The starting design was an antibody Fv directed at a DUF6894 domain-containing protein from Methylobacterium. All structures and binding outcomes described here are predictions, with no experimental measurements behind them.

Target sequence: MAKRFYFDLTDGHTTFLDTEGVLAADINEAVIEALEALREIRSGSELDDLEGSWKLVIRDEKGSARKTFSVW

Starting design: VH: QVQLVQSGAEVKKPGSSVKVSCKASGGSLDIYAIHWVRQAPGQGLEWIGRINFKSGKANYNQKFKGRATITADKSTSTAYMELSSLRSEDTAVYYCARRWLPINGRLAYWGQGTLVTVSS VL: QIQLTQSPSSLSASVGDRVTITCSASSSISYMYWYQQKPGKAPKAWIYYTKQLFSGVPSRFSGSGSGTDYTLTISSLQPEDFATYYCQQSYGGLWTFGGGTKVEIK

Predicted complex (target, then binder):
């Protein structure tokens, strides 16, 4: 059964909540999607303003943080 | 929430320049880019470039390099796009737009558009 | 720069029809994005990450593809779906749009 996962961005002080999310079967699929999204960011210069302290947090439908990745 | 309000329509002669403004409000301005996209009458969407508010760094579609200049004023939360050496082909609606979230690569917030007409 | 070729440039269809729009990239990309635009309006974000529907987009819309070949499909066309659809990619930080596909009433 597909679930919705949200990819929030935070530096510990400011958090941008993802209100759209992605549909994935489980957390493992959501992690694969998040890592591919990070690869797209790293390949371009669109988000050069992100500092090394920014993290991507995968949040589930119940609001629980499940995984965290450094953006760089 | 996020709003983008653009300057009004302009009529220009060939060879002149135009500068369109885009005032942003809502959300954090530090980590996002303002993109500029145009659409000539009856034609498709064309990406001109973007500017990152924090750094002031701009990136351009190669087609517009040398004619387009994109700038930002953090104190007024306003981005600008200037296009020089105007031709009739530059007649278009010019949009500013902003990504919803930094990582998803889509434009979710659009200005109302600014019609620029280039005619003799 | 990566070029996007959308096909067809226009199509005529009836309510209830299945519609498929294709978008081909000149080299491999990670994701395709799709926008819907109605006359006189700014484009609306429609599909992101190739297959994820933006909030409020009806489930009759779907996206698929990988590498260079991507599709947007409407399973049963509705009156409000008559619009122009654009594909877009952002690989490497340089954006390009497809030429658009106008979906018209037959």

Numbering is sequential along each chain. Binder residues are marked VH or VL, and unmarked residues belong to the target.

In the starting model, CDR-H3 laid VH P102 and VH I103 against the hydrophobic L9, I41, L47 and L56, while VH R99 formed a salt bridge with E46. CDR-H2 ran alongside the stretch from S45 to E51. Two CDR-L1 tyrosines met the acidic helix bearing E33, E36 and E40, and CDR-L2 covered E20, V22 and L23. This design served as the current lead until a step improved on it.

## Step 1: VH R50N

VH R50N was computed to be neutral and was not kept. Arginine had hydrogen-bonded to S45 and rested against E46, whereas the shorter asparagine only grazed E46. Those contacts appeared dispensable.

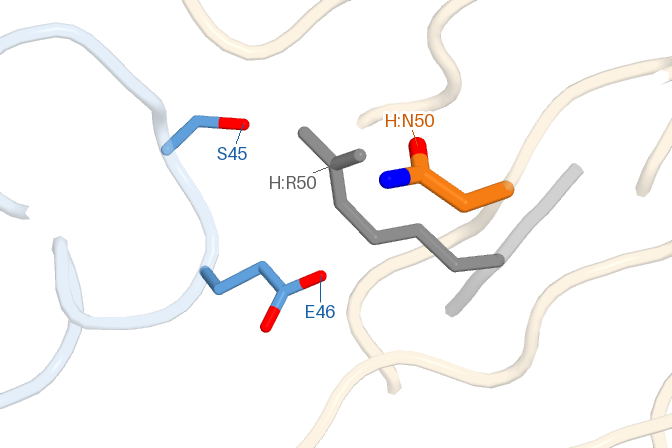
VH R50N beside S45 and E46, with the old side chain gray, the new one orange and target residues blue. Throughout, dashed lines are the polar contacts of just the one model drawn; the text counts only contacts that most of the models share.

## Step 2: VL Q52M

The VL Q52M mutation was computed to be unfavorable. Methionine lay against V22 and L23 but could not reproduce glutamine's hydrogen bond to the L23 backbone, a likely source of the penalty. VH K54 also lost contact with D49.

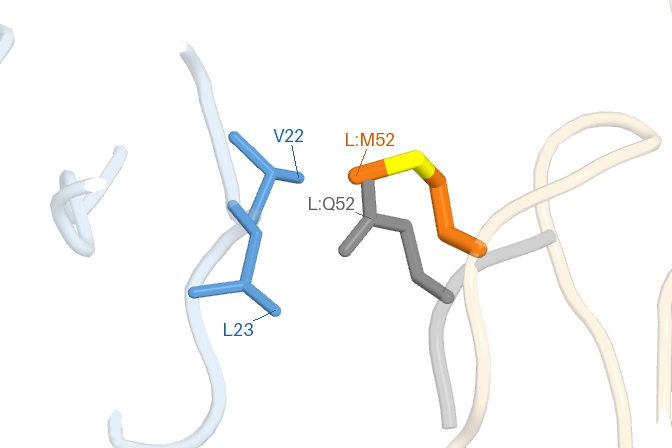
VL Q52M with V22 and L23.

## Step 3: VH S28L

Little difference was computed for VH S28L, which was set aside. Leucine retained serine's contact with F16 and also reached T14, but the added packing brought no evident benefit.

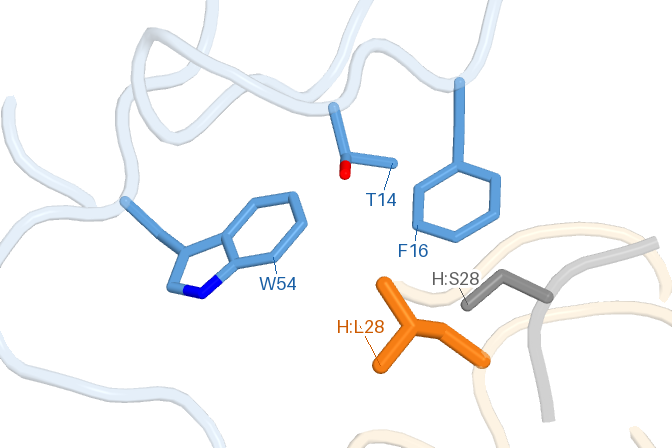
VH S28L near T14, F16 and W54 of the target.

## Step 4: VH R50K

VH R50K was computed to be neutral, leaving the current lead unchanged. Lysine exchanged arginine's contacts with S45 and E46 for a hydrogen bond to the G44 backbone. Together with step 1, this suggested a tolerant position.

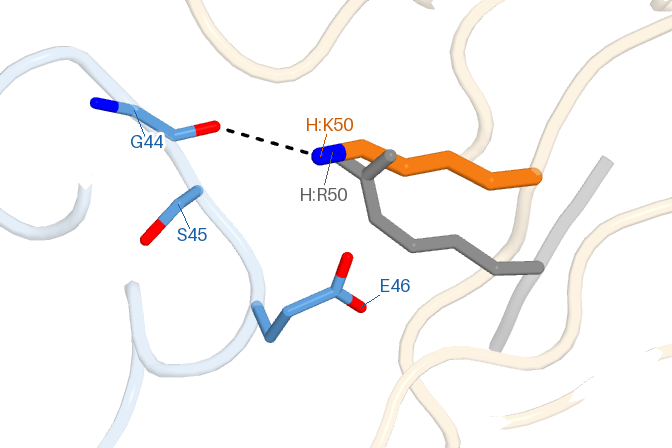
VH R50K with G44, S45 and E46.

## Step 5: VL Y33R

In CDR-L1, VL Y33R was computed to be unfavorable. A salt bridge to E40 replaced tyrosine's hydrogen bond to it, and VL gained other contacts, but VH lost some with F16, D49 and E51. The rigid aromatic ring may have fitted this site better than a flexible, charged side chain.

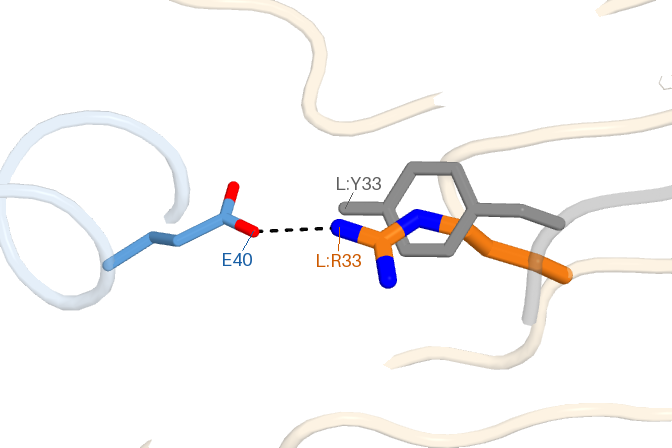
VL Y33R beside E40.

## Step 6: VL Y48I

The framework mutation VL Y48I was computed to be unfavorable. Tyrosine had hydrogen-bonded to the G21 backbone, while isoleucine, shorter and without a hydroxyl, made no lasting contact. That loss probably contributed, although CDR-H2 also gave up polar contacts.

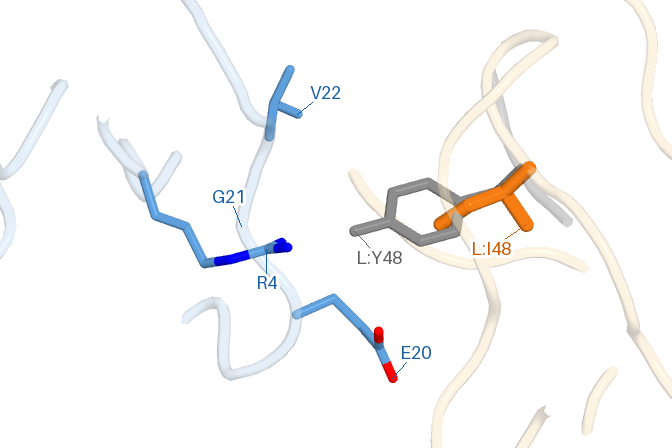
VL Y48I with R4, E20, G21 and V22.

## Step 7: VH K54R

VH K54R had a neutral computed effect and was not adopted. Arginine lay against D49 and L50, but the salt bridge to E51 and a backbone hydrogen bond to D49 disappeared. New packing may have offset the lost polar contacts.

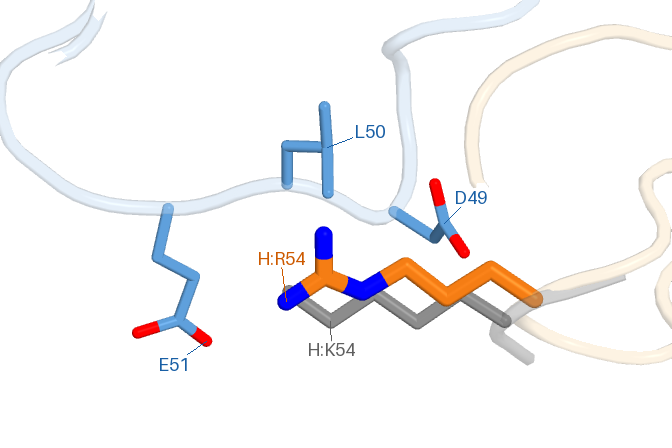
VH K54R near D49, L50 and E51.

## Step 8: VH W100D

VH W100D, in CDR-H3, was computed to be strongly favorable, and the variant became the current lead. Tryptophan had rested against T19 and E20. Aspartate instead put a negative charge near E20, which would ordinarily be repulsive, while VL S55 gained a hydrogen bond to that glutamate. These contacts did not explain so large a gain. Removing the bulky ring may have eased the fit of the loop.

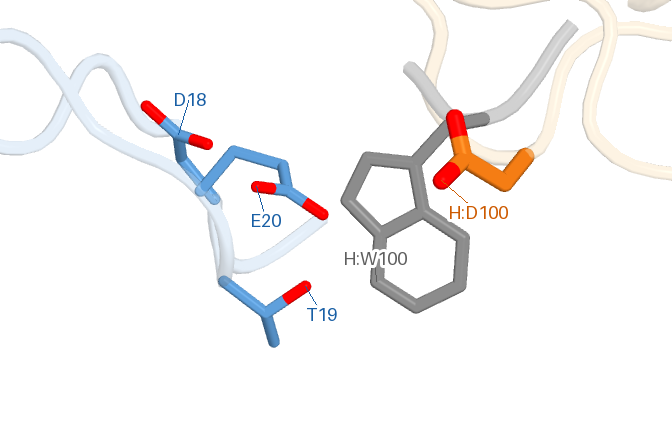
VH W100D with D18, T19 and E20.

## Step 9: VL Y31R

Against the new lead, VL Y31R was computed to be neutral and was dropped. Tyrosine's hydrogen bonds to the side chain and backbone of E33 gave way to a salt bridge, and packing against E36 persisted. The exchange appeared roughly even.

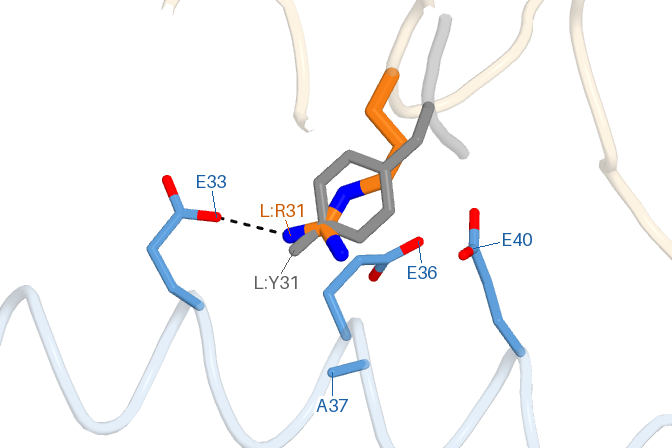
VL Y31R with E33, E36, A37 and E40.

## Step 10: VL Q52L

VL Q52L was computed to be strongly unfavorable. Leucine still touched V22 but lacked the hydrogen bond to the L23 backbone, and CDR-H2 lost bonds to S45 and D49. Both nonpolar replacements thus pointed to a role for the glutamine amide. Methionine's extra contact with L23 may have softened its penalty.

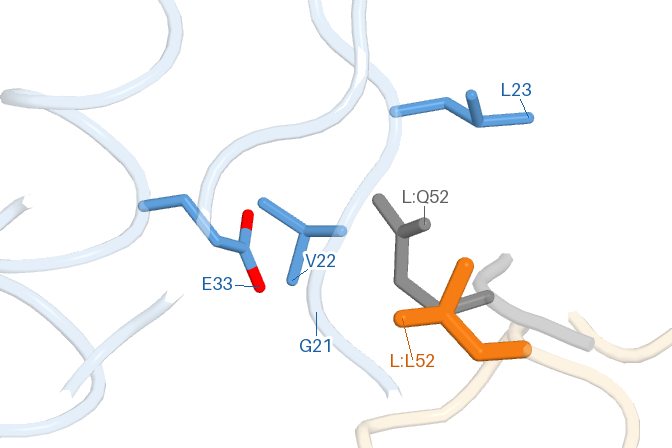
VL Q52L near G21, V22, L23 and E33.

## Step 11: VL K51R

The conservative CDR-L2 mutation VL K51R was computed to be neutral, so lysine stayed. Arginine formed salt bridges with both E29 and E33, where lysine had paired only with E29. Sharing one positive charge between two acids apparently added little.

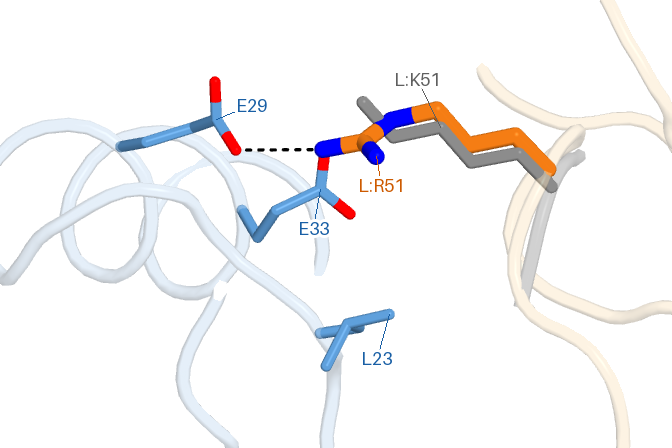
VL K51R with L23, E29 and E33.

## Step 12: VH N59D

An unfavorable effect was computed for VH N59D in CDR-H2. Asparagine had hydrogen-bonded to S45, which aspartate scarcely reached, and neighboring contacts rearranged. Replacing a hydrogen-bond donor with a negative charge near an acidic stretch was a plausible cause.

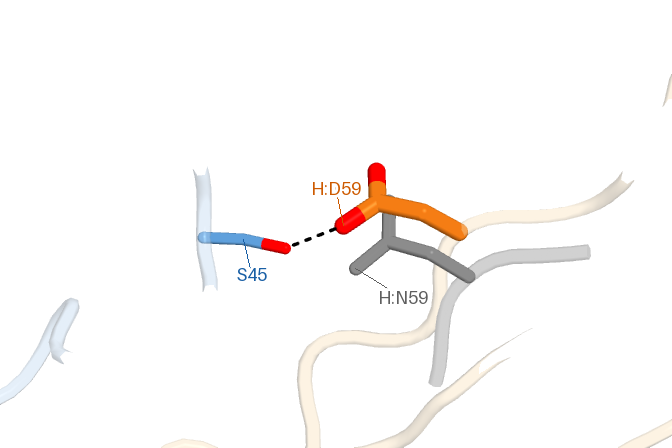
VH N59D beside S45.

## Step 13: VH A33S

VH A33S, in CDR-H1, was computed to be favorable and joined VH W100D in the current lead. Serine preserved alanine's packing against E46 and added a hydrogen bond, suggesting that a small hydroxyl suited this carboxylate. Elsewhere, VH R106 gained a salt bridge with D18 and VL S30 met E36 and E40, while CDR-H2 lost hydrogen bonds.

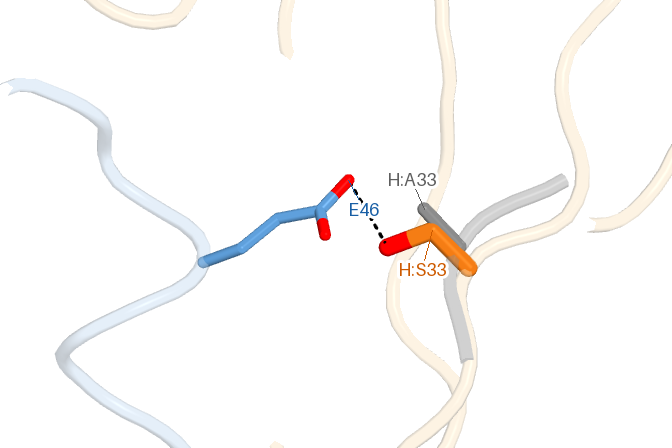
VH A33S beside E46.

## Step 14: VH R106Y

The CDR-H3 mutation VH R106Y was computed to be unfavorable. Arginine had paired with D18 and lain against E20, whereas tyrosine only brushed E20. Positive charge probably suited this acidic loop, and additional hydrophobic packing by VH I103 did not compensate.

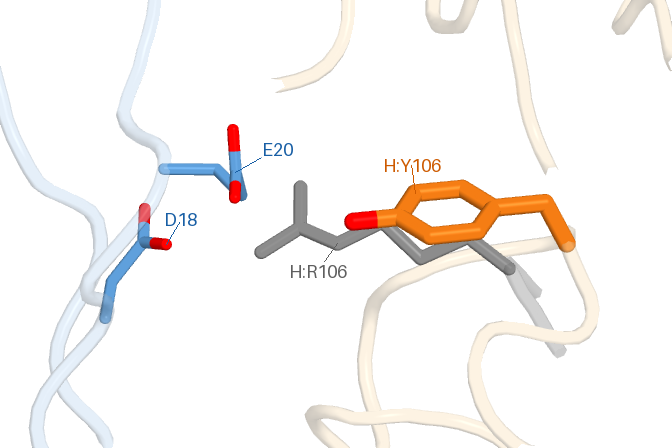
VH R106Y with D18 and E20.

## Step 15: VH G105L

VH G105L was computed to be favorable and was carried into the current lead. Glycine had made no persistent contact, but leucine reached E40, and VH L101, VH I103 and VL Y31 gained packing. The side chain of VH S33 lost its bond to E46, and VH D100 no longer sat close to E20. Leucine may have filled a gap or steadied CDR-H3.

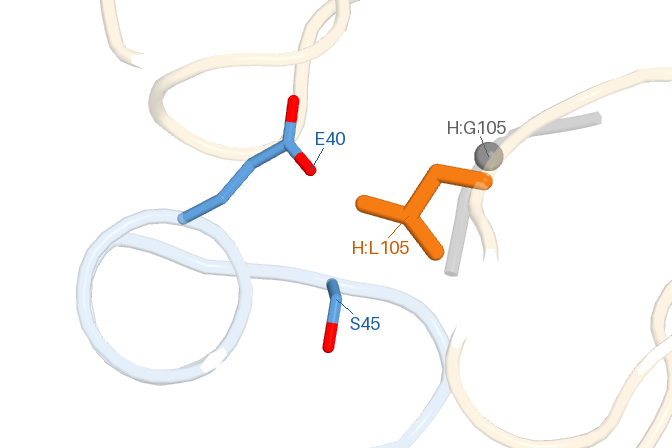
VH G105L near E40 and S45.

## Step 16: VH N52Y

VH N52Y was computed to be neutral and was not retained. Asparagine had only skimmed E46 and D49, while tyrosine lay against both and hydrogen-bonded to the E46 backbone. However, VH H35, VH R50 and VH R99 each lost a contact with E46, possibly canceling the gain.

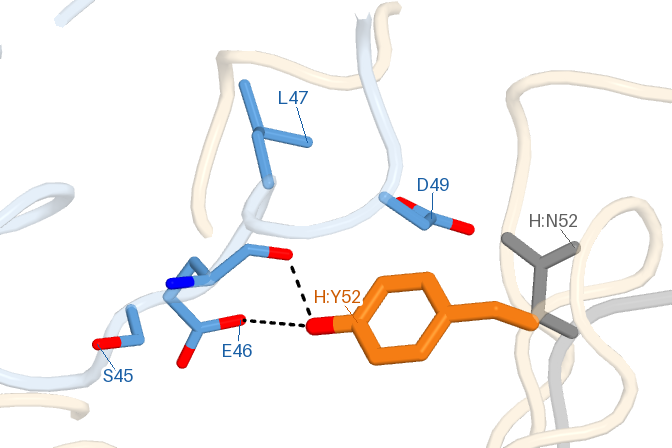
VH N52Y with S45, E46, L47 and D49.

## The final design and the target's preferences

The best design overall carried VH A33S/W100D/G105L with an unchanged VL. It was computed to be strongly favorable relative to the start, and its interface was predicted with confidence.

Final design: VH: QVQLVQSGAEVKKPGSSVKVSCKASGGSLDIYSIHWVRQAPGQGLEWIGRINFKSGKANYNQKFKGRATITADKSTSTAYMELSSLRSEDTAVYYCARRDLPINLRLAYWGQGTLVTVSS VL: QIQLTQSPSSLSASVGDRVTITCSASSSISYMYWYQQKPGKAPKAWIYYTKQLFSGVPSRFSGSGSGTDYTLTISSLQPEDFATYYCQQSYGGLWTFGGGTKVEIK

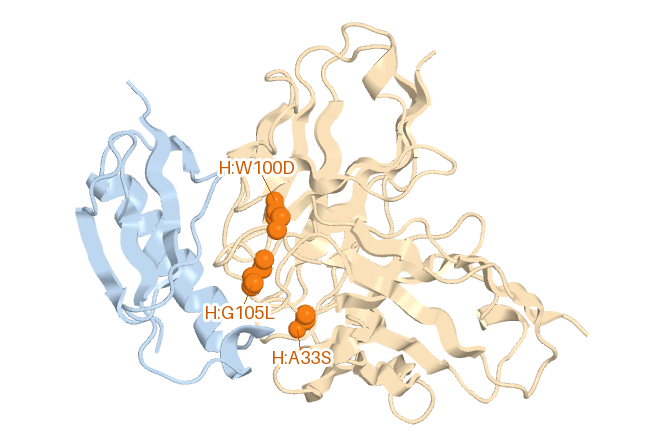
The final complex, with the target pale blue, the binder pale orange and the VH A33S/W100D/G105L side chains as orange spheres.

The predictions favored a hydrophobic CDR-H3 tip surrounded by well-placed polar groups. VH P102 and VH I103, which were never varied, covered the patch formed by F7, L9, F16, I41 and L56. Nearby, leucine was preferred to glycine at VH 105, aspartate to tryptophan at VH 100, and arginine to tyrosine at VH 106, although the last two positions made no steady contact in the final model. E46 was held by VH H35, VH R99 and a small polar serine at VH 33.

On VL, the predictions favored neutral hydrogen-bonding side chains: VL Y33 for E40, and VL Y48 and VL Q52 for the backbone of G21 and L23. They argued against aliphatic or other nonpolar replacements for those backbone partners, arginine at VL 33 and aspartate at VH 59. VH 28, 50, 52 and 54 and VL 31 and 51 tolerated the mutations tried. Although the target surface was acidic, no mutation to arginine improved predicted binding, so fit and hydrogen-bond placement appeared to matter more than added positive charge.